# Mutations in an antibody Fv designed against the nuclease YqgF

The starting design was an antibody Fv of 224 residues, modelled against helices and adjoining loops of YqgF, a pre-16S rRNA-processing nuclease from Cyanophyceae. Every structure and effect described here was predicted by computation, and none was measured.

Target sequence: MLVGFDPGRDKCGIAVVTEDGTVQYRAVVVAEEAIATLEHLCQQFAPTLVVMGDQTTARQWQQTLENHLPIPVVLVDERYSSLEARERYWQLHPPRGLIQLIPQSLRRIPGPIDDIVALILLERWRSQP

Starting design: VH: QVQLVQSGGGVVQPGRSLKLSCLASGYTSNNYFMNWVKQRPGRGLEWIGRISLNTDKLHYNQDFKDRFTISRDKSKNTLYLQMNSLRPEDTAVYYCARGFSSYLEDWGQGTLVTVSS VL: DIQMTQSPSTLSASVGDRVTITCKASENVLSYVSWYQQKPGKAPKLLIYGASKLQTGVPSRFSGSGSGTDFTLTISSLQPDDFATYYCGQGYNSQYTFGQGTKVEVK

Binder residues carry the prefix H: (heavy chain) or L: (light chain), and unprefixed residues belong to the target. Numbering is sequential along each chain and follows no antibody scheme.

At the outset, CDR-H3 lay against a target helix, with H:Phe100 contacting Glu39, Cys42 and Gln43 as well as the loop residues Leu69 and Pro70. CDR-H1 and CDR-H2 covered the loops around Pro47 and from Leu69 to Pro72. The helical residues Asn67 and His68 met both chains: H:Arg50 and H:Lys57 hydrogen-bonded to Asn67, while CDR-L3 reached both residues.

Design 1. The mutation H:Ser101→Asn replaced a CDR-H3 serine that lay against Glu39 and hydrogen-bonded to it and to the His68 backbone. The predicted outcome was a large loss of affinity relative to the starting design, which remained the baseline. The variant could not be placed reliably on the target, so its contacts were unknown. The site may have had too little room for an amide.

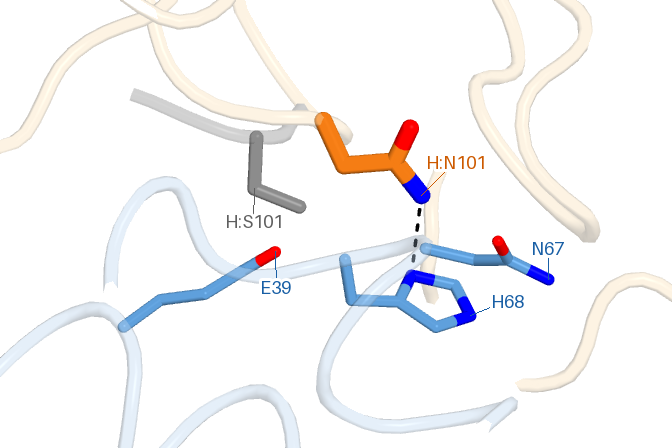
H:Ser101→Asn with Glu39, Asn67 and His68; close-ups show the old side chain in gray, the new one in orange and target residues in blue. Here and below, any dashes link polar atoms that lie close in one sampled model; the discussion ignores those that don't recur across predictions.

Design 2. In CDR-L3, L:Tyr92→His changed a residue that only grazed His68. The prediction classed the mutation as roughly affinity-neutral, and it was not kept. Histidine made the same marginal contact, which suggested that neither ring contributed much in this setting.

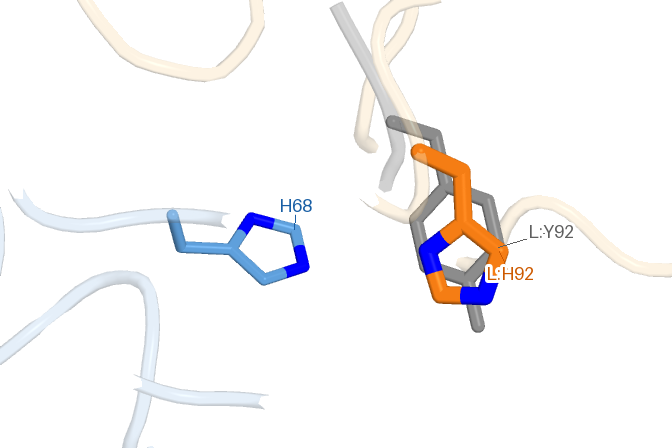
L:Tyr92→His with target His68.

Design 3. L:Asn93→Asp altered a CDR-L3 residue that hydrogen-bonded to Asn67 and, through its backbone, to His68. Assessed for binding to the target, the variant was predicted to bind more strongly, and it became the baseline. The aspartate itself had no stable target contact, but L:Leu30 now rested on Glu32 and the L:Tyr92 backbone bonded to His68. Meanwhile, H:Ser101 and L:Tyr32 stopped packing against Glu39. The benefit was probably indirect, arising from a resettling of the light-chain loops.

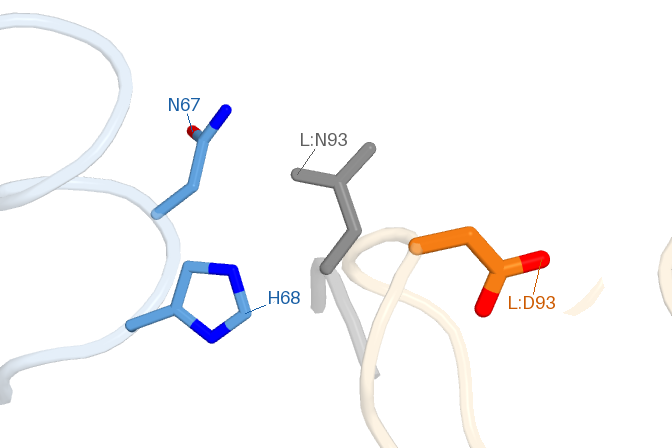
L:Asn93→Asp with target Asn67 and His68.

Design 4. H:Asn31→Lys replaced a CDR-H1 asparagine that touched Ala46 and Ile71 and hydrogen-bonded to the Pro47 backbone. Swapping in lysine was predicted to leave the Fv a weaker binder than the baseline. Lysine lay across Ala46, Pro47, Thr48 and Ile71 without that hydrogen bond. Elsewhere, the H:Ser102 backbone gained a bond to Glu39, and H:Tyr103 lost its bond to Gln43. A likely cost was the placing of a charge against a largely nonpolar patch.

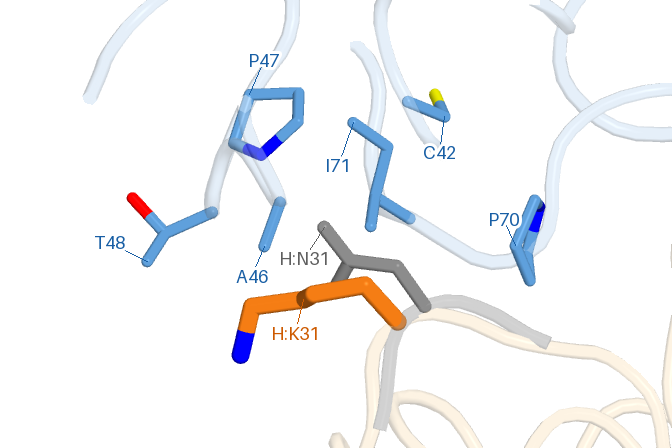
H:Asn31→Lys with target Cys42, Ala46, Pro47, Thr48, Pro70 and Ile71.

Design 5. L:Gly91→Arg put a long, charged side chain where a CDR-L3 glycine had scarcely reached His68. The computed affinity trailed that of the baseline. Arginine hydrogen-bonded to the Asn67 backbone, and H:Ser101 regained its packing against Glu39, so the contacts alone did not explain the loss. The cost of accommodating bulk and charge, or of losing glycine's backbone freedom, may have outweighed them.

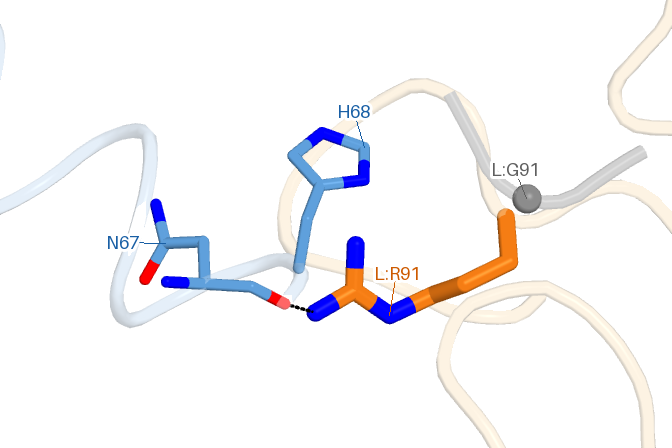
L:Gly91→Arg with target Asn67 and His68.

Design 6. L:Tyr92→Phe removed the hydroxyl from a residue whose backbone now bonded to His68. With this mutation, the Fv was expected to hold the target more loosely than the baseline did. The backbone bond persisted, leaving no evident cause. A polar group on the ring may have mattered, since histidine had been tolerated, although on an earlier baseline.

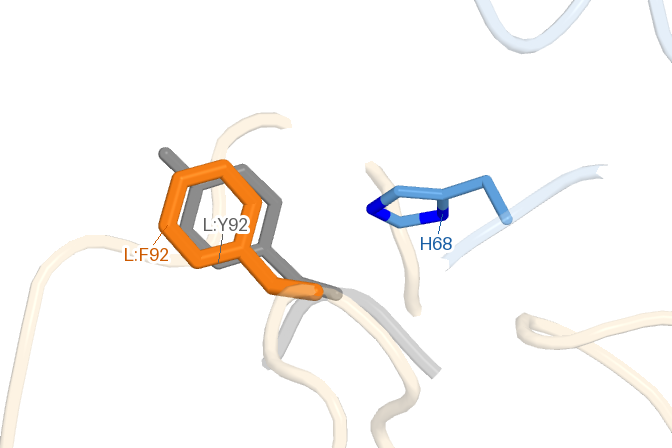
L:Tyr92→Phe with target His68.

Design 7. L:Tyr49→Val changed a framework residue that had no lasting contact with the target. The predicted outcome was essentially no change in affinity, and the baseline stood. Valine made no lasting contact either, consistent with a position that played little part in recognition.

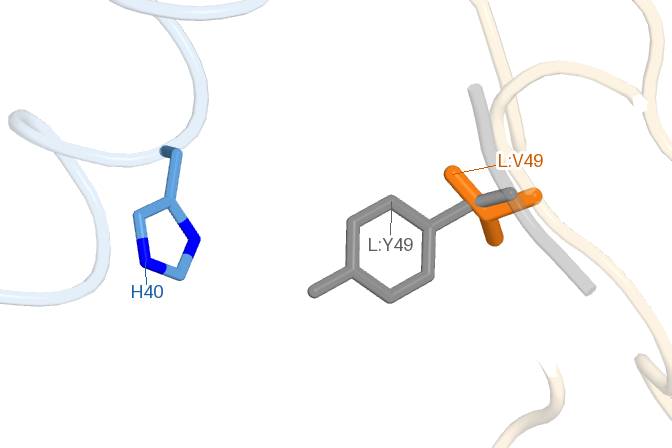
L:Tyr49→Val with target His40.

Design 8. In CDR-H2, H:Asn54→Phe replaced an asparagine that rested against Ile71. The mutation was modelled as affinity-enhancing and was carried forward. The phenyl ring spread over Thr48, Ile71 and Pro72, and probably helped by covering nonpolar surface that the small amide had left exposed. H:Asn31 lost contact with Ile71. As in design 4, the H:Ser102 backbone gained a bond to Glu39 while H:Tyr103 lost its bond to Gln43, so that exchange alone was unlikely to have decided either outcome.

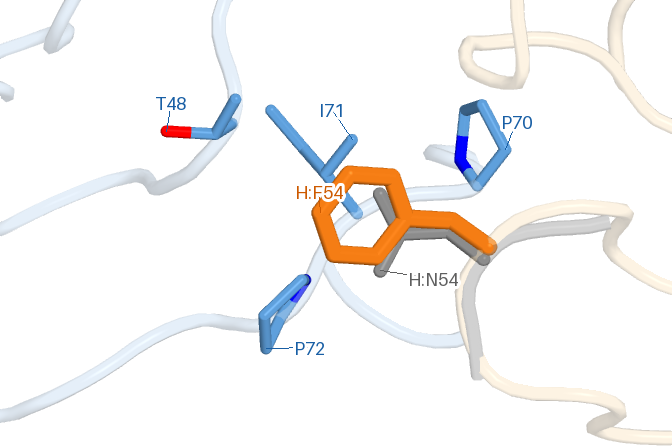
H:Asn54→Phe with target Thr48, Pro70, Ile71 and Pro72.

Design 9. H:Tyr32→His altered a CDR-H1 residue in glancing contact with Gln43 and Pro70. When binding was computed, the variant bound about as strongly as the baseline, and it was set aside. Histidine did form a hydrogen bond to Gln43. Such a bond often merely replaces bonds to water, which may explain why it added nothing evident.

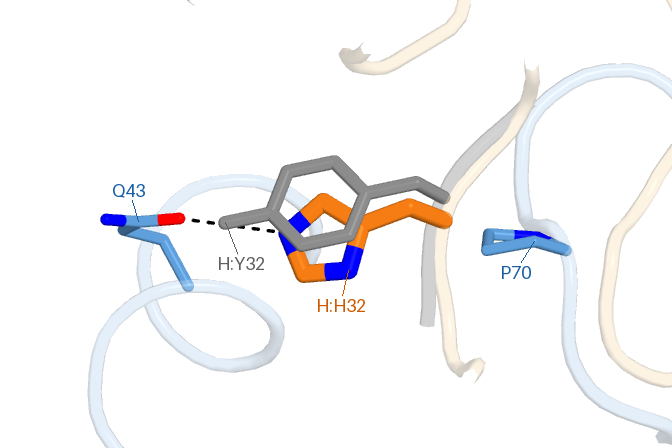
H:Tyr32→His with target Gln43 and Pro70.

Design 10. H:Asn31→Val replaced the asparagine that still touched Ala46 and bonded to the Pro47 backbone. Swapping in valine was predicted to make the Fv a stronger binder, and this design became the baseline. Valine gave up the hydrogen bond and nestled against Cys42, Ala46, Pro47 and Ile71. Lysine had forfeited the same bond with the opposite result, which suggested that the patch preferred a compact, nonpolar side chain to a long, charged one.

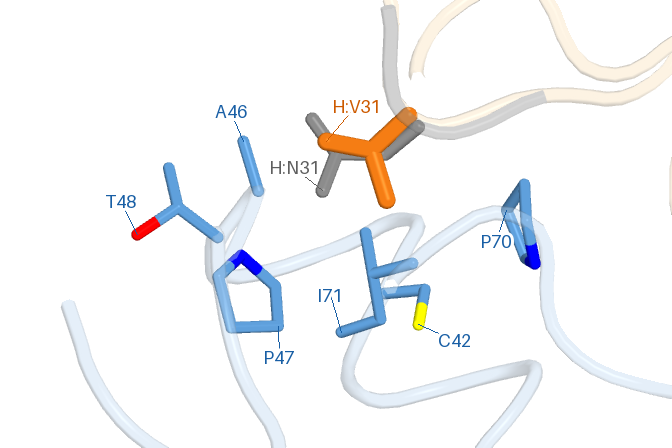
H:Asn31→Val with target Cys42, Ala46, Pro47, Thr48, Pro70 and Ile71.

Design 11. In CDR-L1, L:Leu30→Tyr exchanged a leucine that leaned on Glu32. The predicted affinity roughly equalled that of the baseline, and leucine was retained. Tyrosine lay against the same glutamate, its ring and hydroxyl apparently finding nothing further to engage.

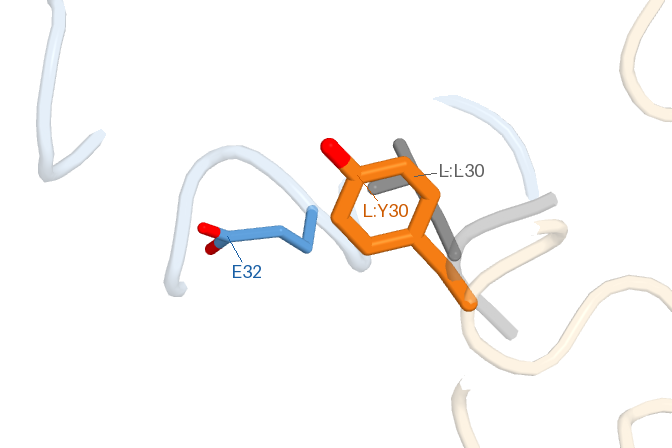
L:Leu30→Tyr with target Glu32.

Design 12. H:Glu105→Leu removed a CDR-H3 carboxylate that hydrogen-bonded to Gln43. In the prediction, this variant bound much like the baseline, and it was not adopted. Leucine packed against Gln43, H:Tyr103 recovered its bond to that residue, and H:Phe100 reached Pro70, while H:Ser101 lost a bond to His68. The gains and losses appeared to cancel.

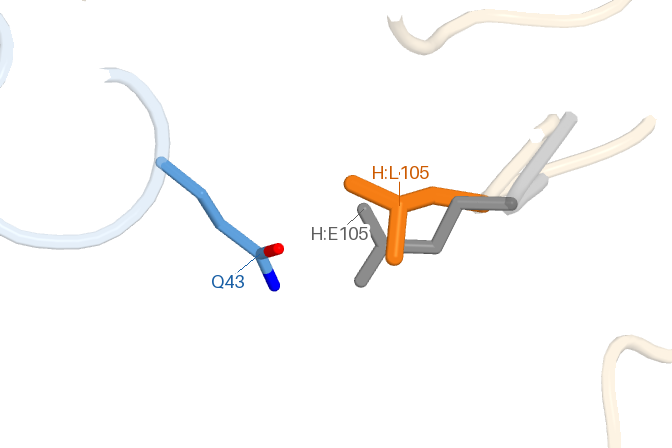
H:Glu105→Leu with target Gln43.

Design 13. H:Ser102→Ala took the hydroxyl from a CDR-H3 serine that bonded to Glu39 through both side chain and backbone. The predicted outcome was a loss of affinity relative to the baseline. Alanine only brushed Glu39. In addition, H:Ser101 lost its bonds to the side chain and backbone of His68, and L:Tyr32 lost its bond to the Glu32 backbone. The hydroxyl probably anchored the loop on the carboxylate and thereby supported a wider polar network.

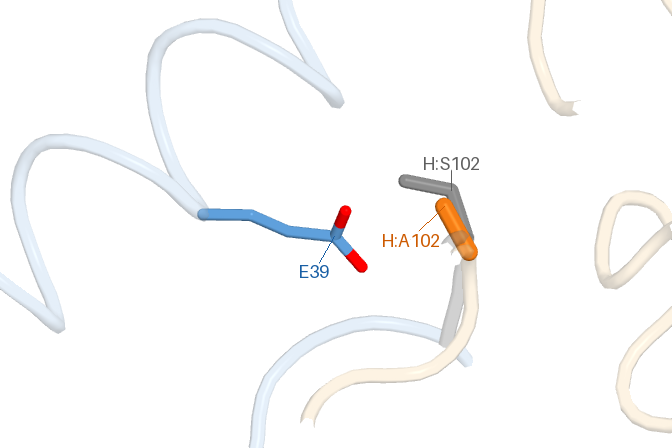
H:Ser102→Ala with target Glu39.

Design 14. L:Ser94→Ile enlarged a CDR-L3 residue that sat against Asn67. The mutation was modelled as approximately affinity-neutral and was not carried forward. Isoleucine kept the same partner, whose polar amide presumably offered little reward for added hydrocarbon.

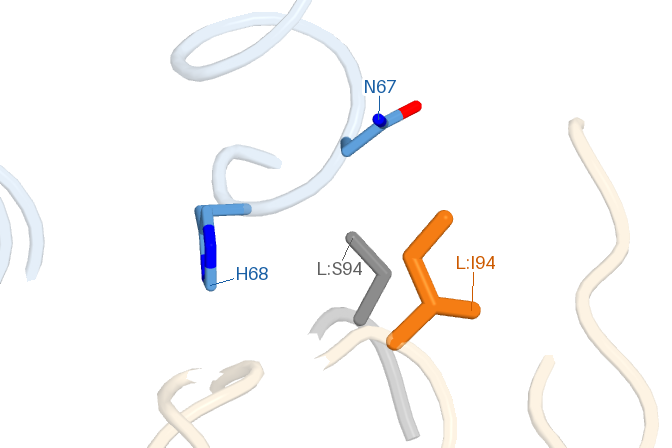
L:Ser94→Ile with target Asn67 and His68.

Design 15. L:Tyr32→Phe changed a CDR-L1 tyrosine that contacted Ile35 and hydrogen-bonded to the Glu32 backbone. Assessed against the target, the variant was expected to bind about as strongly as the baseline, which stayed in place. Phenylalanine lost the bond but kept Ile35 and also met His68. Either the added packing compensated or the bond had been worth little.

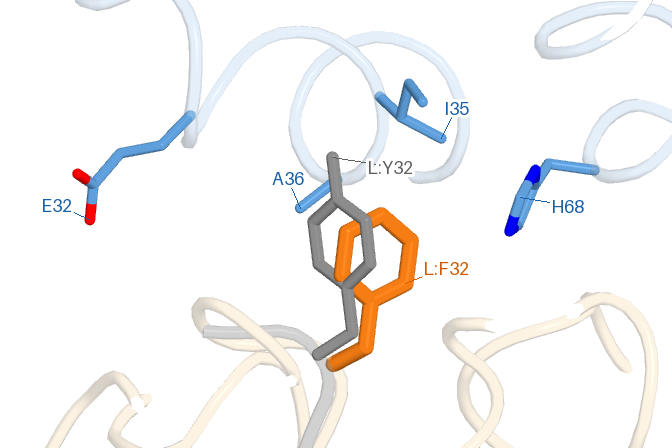
L:Tyr32→Phe with target Glu32, Ile35, Ala36 and His68.

Design 16. H:Ser102→Thr added a methyl group to the serine whose side chain and backbone bonded to Glu39. Swapping in threonine was predicted to leave an about equally good binder, and serine was retained. Threonine preserved those bonds and also packed against Glu39, although the bonds from H:Lys57 to Asn67 and from L:Tyr32 to the Glu32 backbone disappeared. Set beside the alanine variant, this pointed to the hydroxyl as the important feature.

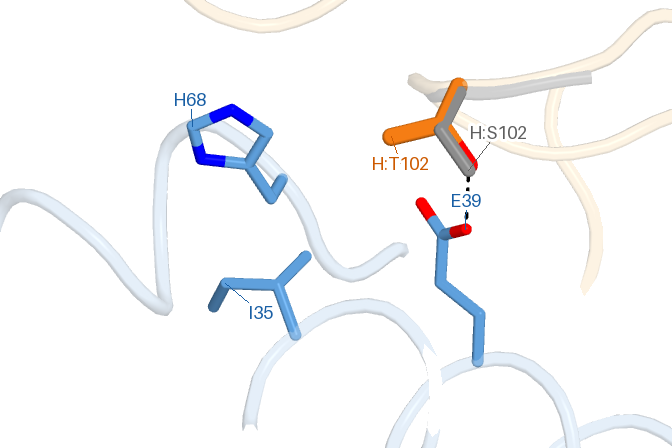
H:Ser102→Thr with target Ile35, Glu39 and His68.

Design 17. H:Phe54→Ala removed the CDR-H2 ring that covered Thr48, Ile71 and Pro72. The computed affinity fell short of the baseline's. Alanine reached only Ile71, as asparagine had before it. Nonpolar character alone therefore seemed insufficient, and the side chain probably needed the size to span the patch.

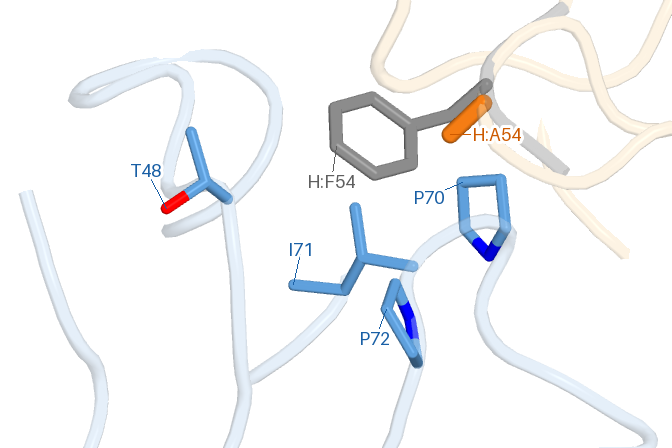
H:Phe54→Ala with target Thr48, Pro70, Ile71 and Pro72.

The best design overall was design 10, which combined L:Asn93→Asp, H:Asn54→Phe and H:Asn31→Val. It was predicted to bind far better than the starting design, and its interface was modelled with confidence.

Final design: VH: QVQLVQSGGGVVQPGRSLKLSCLASGYTSNVYFMNWVKQRPGRGLEWIGRISLFTDKLHYNQDFKDRFTISRDKSKNTLYLQMNSLRPEDTAVYYCARGFSSYLEDWGQGTLVTVSS VL: DIQMTQSPSTLSASVGDRVTITCKASENVLSYVSWYQQKPGKAPKLLIYGASKLQTGVPSRFSGSGSGTDFTLTISSLQPDDFATYYCGQGYDSQYTFGQGTKVEVK

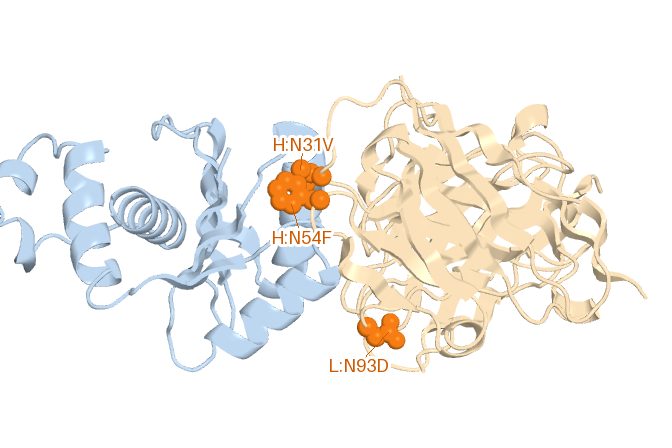
The whole final complex, with the target in pale blue, the binder in pale orange and side chains that differ from the start as orange spheres.

Against this target, the predictions favored nonpolar cover for the loops around Pro47 and Ile71. A compact valine at H:31 suited Cys42, Ala46, Pro47 and Ile71, while a broad aromatic ring at H:54 suited Thr48, Ile71 and Pro72. Around Glu39 and His68 they favored small hydroxyl side chains: serine at H:101, and serine or threonine at H:102. Aspartate was preferred to asparagine at L:93, apparently through its effect on neighboring residues. Packing by H:Phe33 and H:Phe100 and hydrogen bonds from H:Arg50, H:Ser52 and H:Lys57 also carried the modelled interface, although no mutation tested them.

The predictions disfavored asparagine at H:101 most of all, and also lysine at H:31, arginine at L:91, phenylalanine at L:92 and alanine at H:54 or H:102. They were largely indifferent to the mutations tried at H:32, H:105, L:30, L:32, L:49 and L:94. A new hydrogen bond did not by itself bring a predicted gain; the favored binder matched the nonpolar loops in size and shape while preserving the polar network at Glu39 and His68.